The binder covers a patch of short strands, loops and a helix edge on its target, a structural protein from Vibrionaceae. This surface mixes exposed backbone with hydrophobic and charged side chains.

Target sequence: MANILDQVATPKGIRNNNPGNIEDNGTPWRGRIGDDGRFIIFDKPENGIRAIARTLDTYNNKYGINTLERIISRWAPPSENNTDAYIAHAESALKISRYTPIGEQHKAALIKVIIKHENGQQPYSDKVIYDGIAAA

The starting design is an 87-residue minibinder: MLYEKLSPEDREIFEEILERIRRLAKSGGKFIYLDERQRKVLIKVLREIAREDPSKREQIEKYIKEMESQSGKGRFRYDKPLAEILR

Computed backbone of the complex, before any changes:
Amino acid sequence: MANILDQVATPKGIRNNNPGNIEDNGTPWRGRIGDDGRFIIFDKPENGIRAIARTLDTYNNKYGINTLERIISRWAPPSENNTDAYIAHAESALKISRYTPIGEQHKAALIKVIIKHENGQQPYSDKVIYDGIAAA
Amino acid sequence: MLYEKLSPEDREIFEEILERIRRLAKSGGKFIYLDERQRKVLIKVLREIAREDPSKREQIEKYIKEMESQSGKGRFRYDKPLAEILR
Repeated sequence: MANILDQVATPKGIRNNNPGNIEDNGTPWRGRIGDDGRFIIFDKPENGIRAIARTLDTYNNKYGINTLERIISRWAPPSENNTDAYIAHAESALKISRYTPIGEQHKAALIKVIIKHENGQQPYSDKVIYDGIAAA
Repeated sequence: MLYEKLSPEDREIFEEILERIRRLAKSGGKFIYLDERQRKVLIKVLREIAREDPSKREQIEKYIKEMESQSGKGRFRYDKPLAEILR
């Protein structure tokens, strides 16, 4: 019999293989197999991580949003989040200023921060993270 | 059984559908995403189940009508009608 902690400890984003908590909006995301009424369910975690990486690419390529401050403010707007604490966490994890444009070498660390803040935990191995980024 | 009445190609497509159903059950999914070829094979299977088990016929015909009336991204309710039918 599963204990109560197992039943409530697994965040929805982790159960859905959708650690970015990406909603069903009609986008034909690679690896989507269904949804829970709101959030996409992916066939494997690499495809959920790929979706985060593709979103970051869109921020940079389409909108010129490429610093921690701007990325995180768009991902987690201040009206609904403690955005400054989130940015500070990302600065510490990436060891760069919130105003420094990020490069490809920063993506894995940034995605881990996003996953941690979205789900309260970051359970994925480096291999899964990098495989998701490479598939983007 | 059902496999005897499906072509090899249709069996392979149905196995893809079953794999998605299995993964959705683990995640607590409510909707399954199926493309046009998967939808056609699923309807074929559902009609054969209804022929073999008259007690499920009304439920199956209702679900097929819902599937056939749907358009757009191929998004179908899974968690109650389809899961019960295939049980």

Its first helix lies over target Ile33 and Ile41, its first strand pairs with the target's backbone at Ile33 and Asp35, and basic side chains meet target Asp24 and Asp35. Nothing here is assayed: all structures and effects on binding are model predictions. Each variant is compared with the parent, the best design so far.

## Ser27Asn and Phe31Leu

Ser27Asn with Phe31Leu is predicted to destabilize the complex greatly. In the parent, binder Ser27 hydrogen-bonds to the backbone of target Arg15 and touches Ile41, while binder Phe31 lies against target Asp35 and Gly37. The variant has no reliable placement, and neither replacement can be blamed individually.

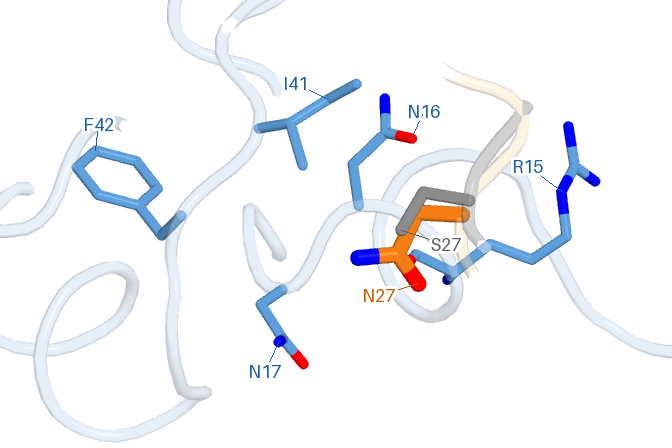
Ser27Asn overlaid on the parent's pose near target Arg15, Asn16 and Ile41, with the old side chain gray, the new one orange and target residues blue. Throughout, dashed lines are the polar contacts of just the one model drawn; the text follows the consensus of the predictions, so the two can differ.

## Arg23Lys and Phe31Gly

The calculation strongly disfavors Arg23Lys with Phe31Gly. Binder Arg23 rests on target Ile33 and hydrogen-bonds to the Asp43 backbone. Lysine has less reach, and glycine removes a ring and loosens the strand; either could explain why no dependable pose emerges.

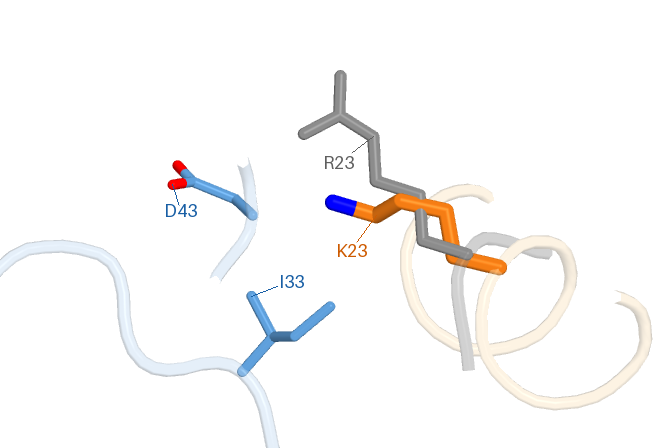
Arg23Lys overlaid on the parent's pose, with target Ile33 and Asp43.

## Phe31His and Tyr33Asp

Phe31His with Tyr33Asp gives a large predicted loss. Binder Tyr33 normally covers the target from Arg32 to Asp35 and hydrogen-bonds to Asp35, which an aspartate might repel. The pose becomes uncertain, and the role of His31 cannot be separated.

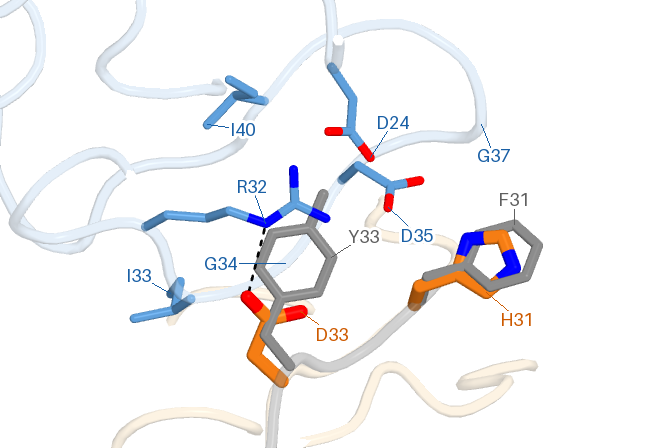
Tyr33Asp and Phe31His beside target Asp24, Arg32 to Asp35, and Gly37.

## Arg75Lys

Predicted binding is sharply reduced by Arg75Lys. On the binder's second strand, Arg75 forms salt bridges with target Asp24 and Asp35. Lysine keeps the charge but yields no trustworthy pose, suggesting that arginine's broad guanidinium group spans these carboxylates more securely.

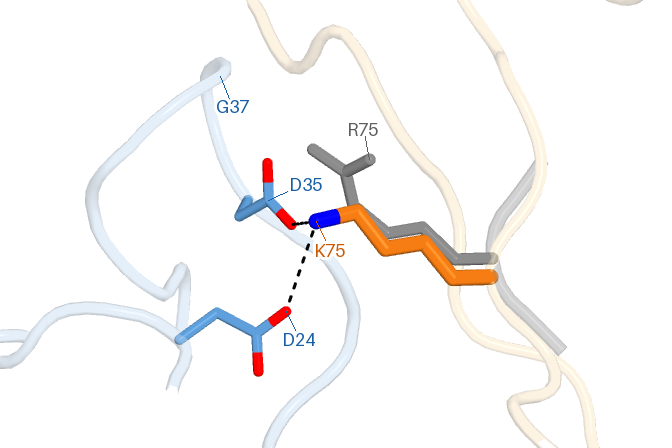
Arg75Lys with target Asp24, Asp35 and Gly37.

## Arg20Leu and Lys73His

Arg20Leu with Lys73His leaves predicted binding essentially unchanged. Leucine takes over arginine's contact with target Ile33. In a binder loop, position 73 trades its salt bridge to target Asp24 for a glancing contact with Arg32. Either that bridge matters little or the effects cancel.

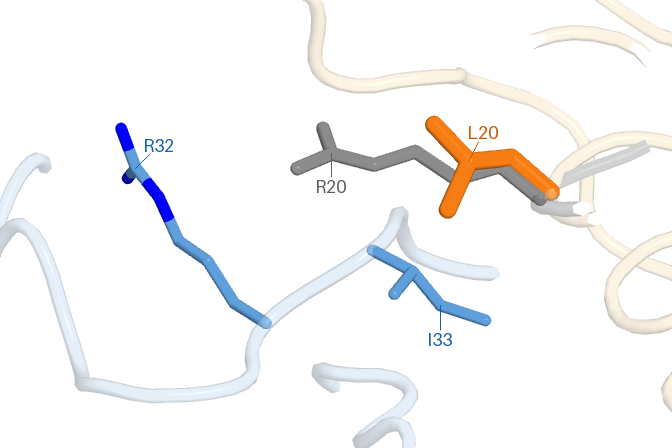
Arg20Leu with target Arg32 and Ile33.

## Arg20Phe and Lys73Tyr

Arg20Phe with Lys73Tyr is predicted to stabilize the complex, and this variant becomes the parent. Binder Phe20 sits on target Ile33, plausibly a better hydrophobic partner than arginine. Tyr73 gives up the bridge to target Asp24 and only grazes Arg32. The gain belongs to the pair.

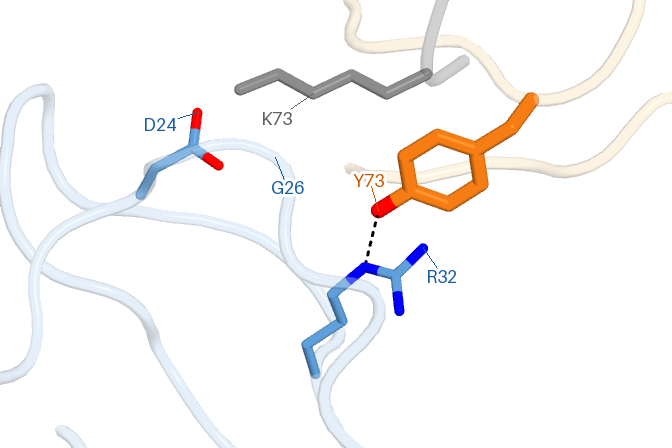
Lys73Tyr with target Asp24, Gly26 and Arg32.

## Ile32Glu

Ile32Glu is heavily disfavored by the calculation, with no reliable pose. Binder Ile32 only brushes target Ile33 and Gly34, so its contacts hardly explain this. It may instead support the binder's fold and pairing strand, a job poorly suited to a charged residue.

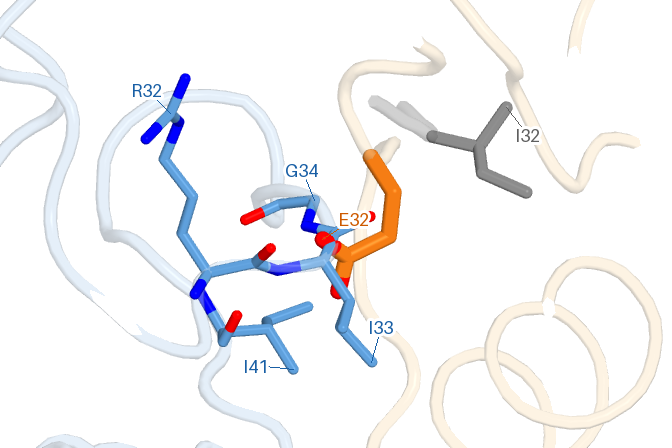
Ile32Glu overlaid on the parent's pose, near target Ile33, Gly34 and Ile41.

## Ser27Ala

Ser27Ala is about neutral in the calculation, so the parent keeps serine. Alanine loses the hydrogen bond to the backbone of target Arg15 but still touches Ile41. The hydroxyl appears dispensable if the side chain stays small.

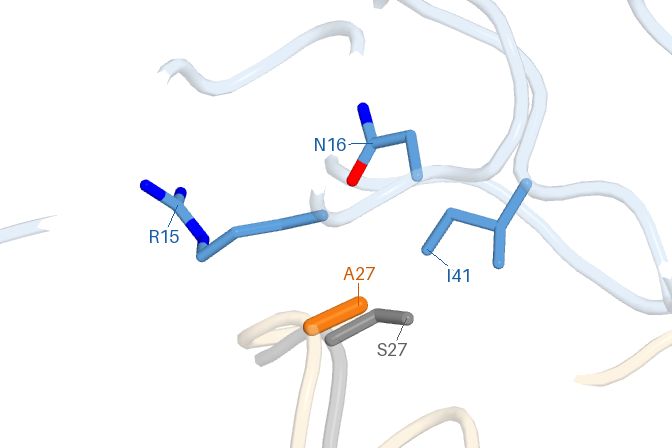
Ser27Ala with target Arg15, Asn16 and Ile41.

## Gly29Lys

Gly29Lys causes a large predicted loss. Binder Gly29, in the loop between helix and strand, lightly touches target Asp35, Asp36 and Ile41. Despite the nearby acids, the lysine variant finds no convincing placement. The turn probably needs glycine's backbone freedom or lacks room for a side chain.

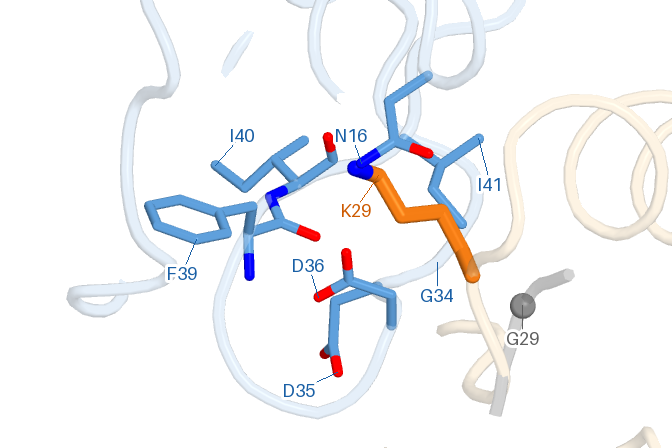
Gly29Lys overlaid on the parent's pose, near target Asp35, Asp36 and Ile41.

## Leu24Thr

Leu24Thr is predicted to destabilize the complex severely. Binder Leu24 contacts both target Ile33 and Ile41, whereas the shorter threonine reaches only Ile41. Binder Ser27 also loses its hydrogen bond to Arg15, and Lys30 its backbone pairing with Asp35 and contact with Asp36. Leucine seems to seat helix and strand together.

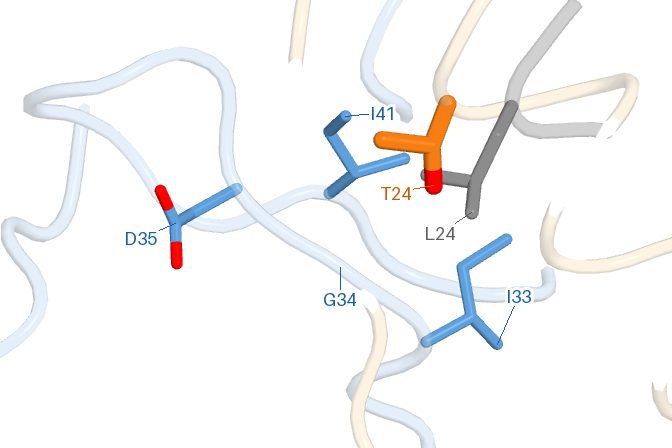
Leu24Thr with target Ile33, Gly34, Asp35 and Ile41.

## Phe20Trp and Arg75Lys

Predicted binding is reduced by Phe20Trp with Arg75Lys. Tryptophan still rests on target Ile33, binder Leu24 gains contact with Gly34, and this time Lys75 retains the salt bridges to Asp24 and Asp35. These contacts do not explain the decline. Lysine's earlier result makes it a suspect, but tryptophan may contribute.

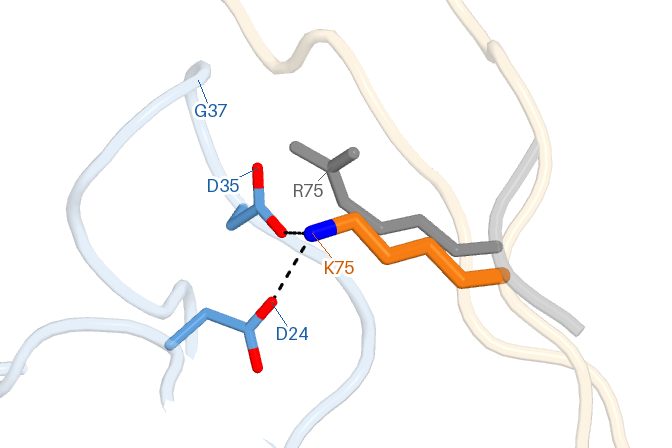
Arg75Lys in the double variant, with target Asp24, Asp35 and Gly37.

## Leu24His and Arg75Ser

The calculation strongly disfavors Leu24His with Arg75Ser and settles on no dependable pose. Histidine puts a polar ring where leucine meets target Ile33 and Ile41, and serine cannot form salt bridges with Asp24 and Asp35. Either replacement might suffice.

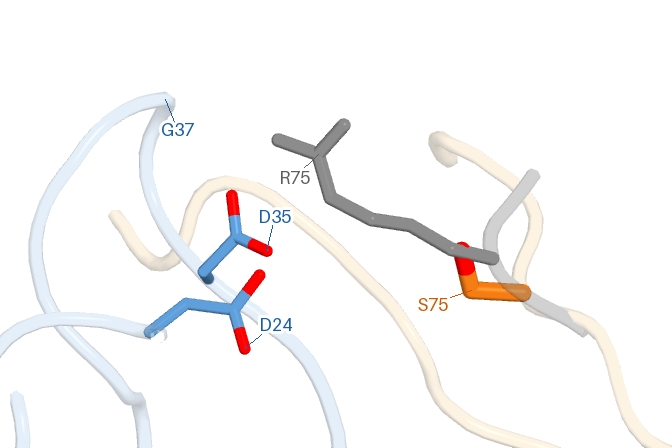
Arg75Ser overlaid on the parent's pose, with target Asp24, Asp35 and Gly37.

## Tyr73Asn

With Tyr73Asn, predicted binding is about the same, and the parent stays. The faint contact with target Arg32 disappears, while binder Tyr33 gains a hydrogen bond to target Asp24. This tolerance hints that Phe20 supplied the earlier gain, although Arg20Phe is never tested alone.

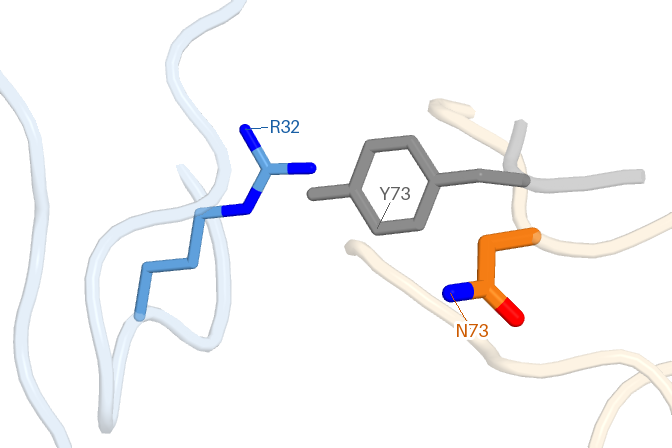
Tyr73Asn with target Arg32.

## Tyr33Gln

Tyr33Gln brings a large predicted loss. Glutamine keeps the backbone pairing and contact with target Ile33 and hydrogen-bonds to Arg32, but loses the packing along Arg32, Gly34 and Asp35 and the hydrogen bond to Asp35. Binder Arg75 also ends up near the like charge of target Arg32. The ring apparently provides coverage that a flexible polar chain cannot.

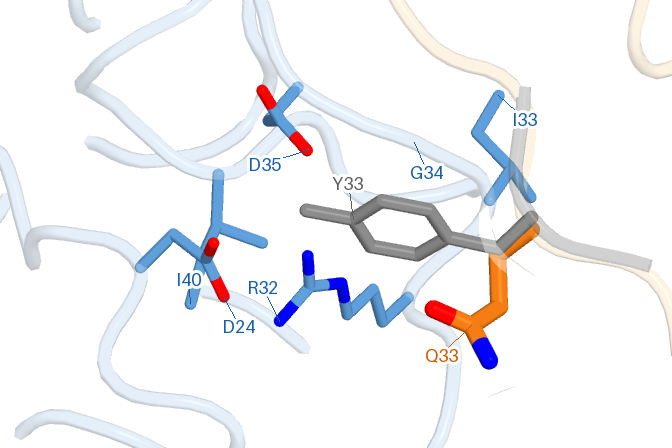
Tyr33Gln with target Asp24, Arg32 to Asp35, and Ile40.

## Lys26Tyr

Lys26Tyr is favored by the calculation and is carried into the new parent. On the binder's first helix, Lys26 scarcely reaches target Arg15, whereas tyrosine lies against it; binder Arg23 also gains contact with target Ile41. Exchanging a positive charge beside arginine for an aromatic face probably accounts for the improvement.

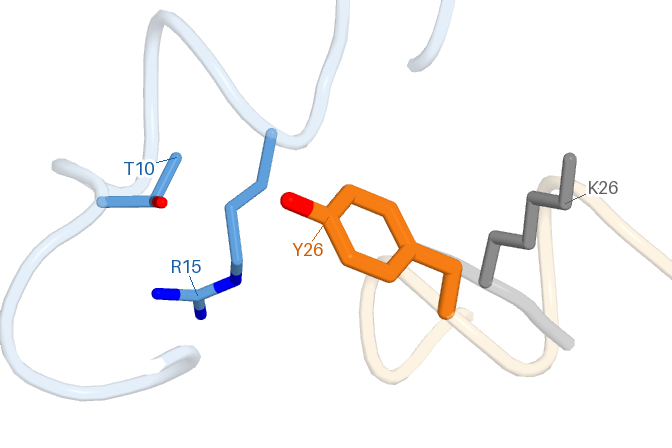
Lys26Tyr with target Thr10 and Arg15.

## Ser27Leu

Predicted binding is greatly reduced by Ser27Leu. Leucine presses on target Arg15, giving up serine's hydrogen bond and its contacts with Asn16 and Ile41. Binder Arg23 and Leu24 both leave Ile41, and Arg23 shifts its hydrogen bond from the Arg15 backbone to that of Asp43. Since alanine is tolerated, extra bulk displacing the helix is the likely cause.

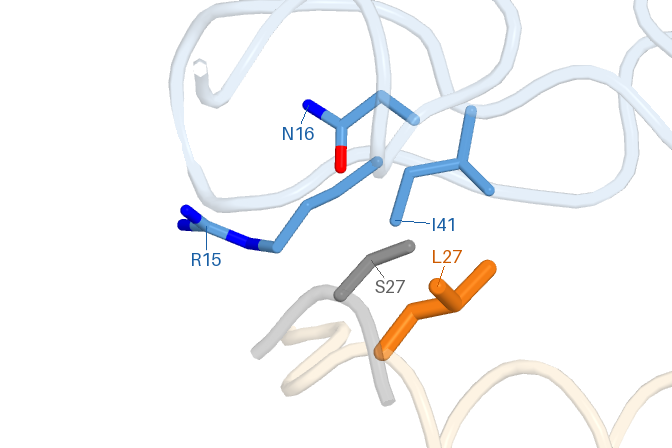
Ser27Leu with target Arg15, Asn16 and Ile41.

## What the predictions favor

The best design carries Arg20Phe, Lys26Tyr and Lys73Tyr, a large predicted gain over the start, with a confidently modelled interface.

Final sequence: MLYEKLSPEDREIFEEILEFIRRLAYSGGKFIYLDERQRKVLIKVLREIAREDPSKREQIEKYIKEMESQSGYGRFRYDKPLAEILR

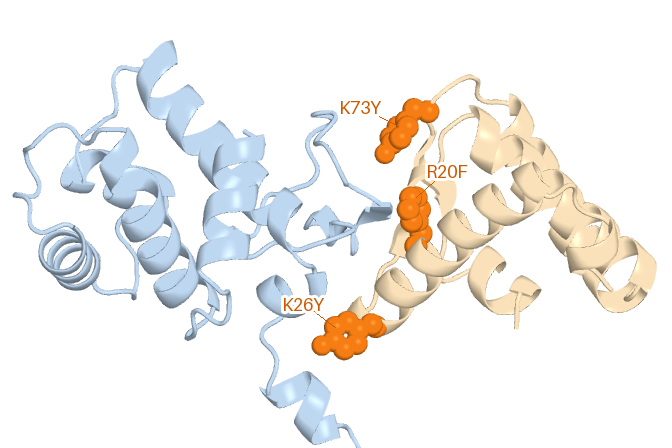
The final complex, with the target pale blue, the binder pale orange and side chains that differ from the start as orange spheres.

Along the binder's helix, the predictions favor hydrophobic cover for target Ile33 and Ile41, supplied by Phe20, Leu24 and the stem of Arg23, and an aromatic ring at position 26 against target Arg15. Position 27 should stay small, as serine or alanine, and the following turn should keep Gly29.

In the strand, binder Lys30, Phe31 and Tyr33 pair with the target's backbone. The calculation favors keeping Ile32 and the ring of Tyr33; Phe31 is prudent to retain, though it is only ever replaced alongside another residue. Target Asp24 and Asp35 are best met by arginine at binder position 75. Position 73 appears permissive, even though Tyr73 packs against and hydrogen-bonds to target Arg32 in the final model.

The changes to avoid, by these predictions, are bulk at binder positions 27 and 29, polar substitutes at 24, charge at 32, loss of the ring at 33, and replacement of Arg75, even by lysine.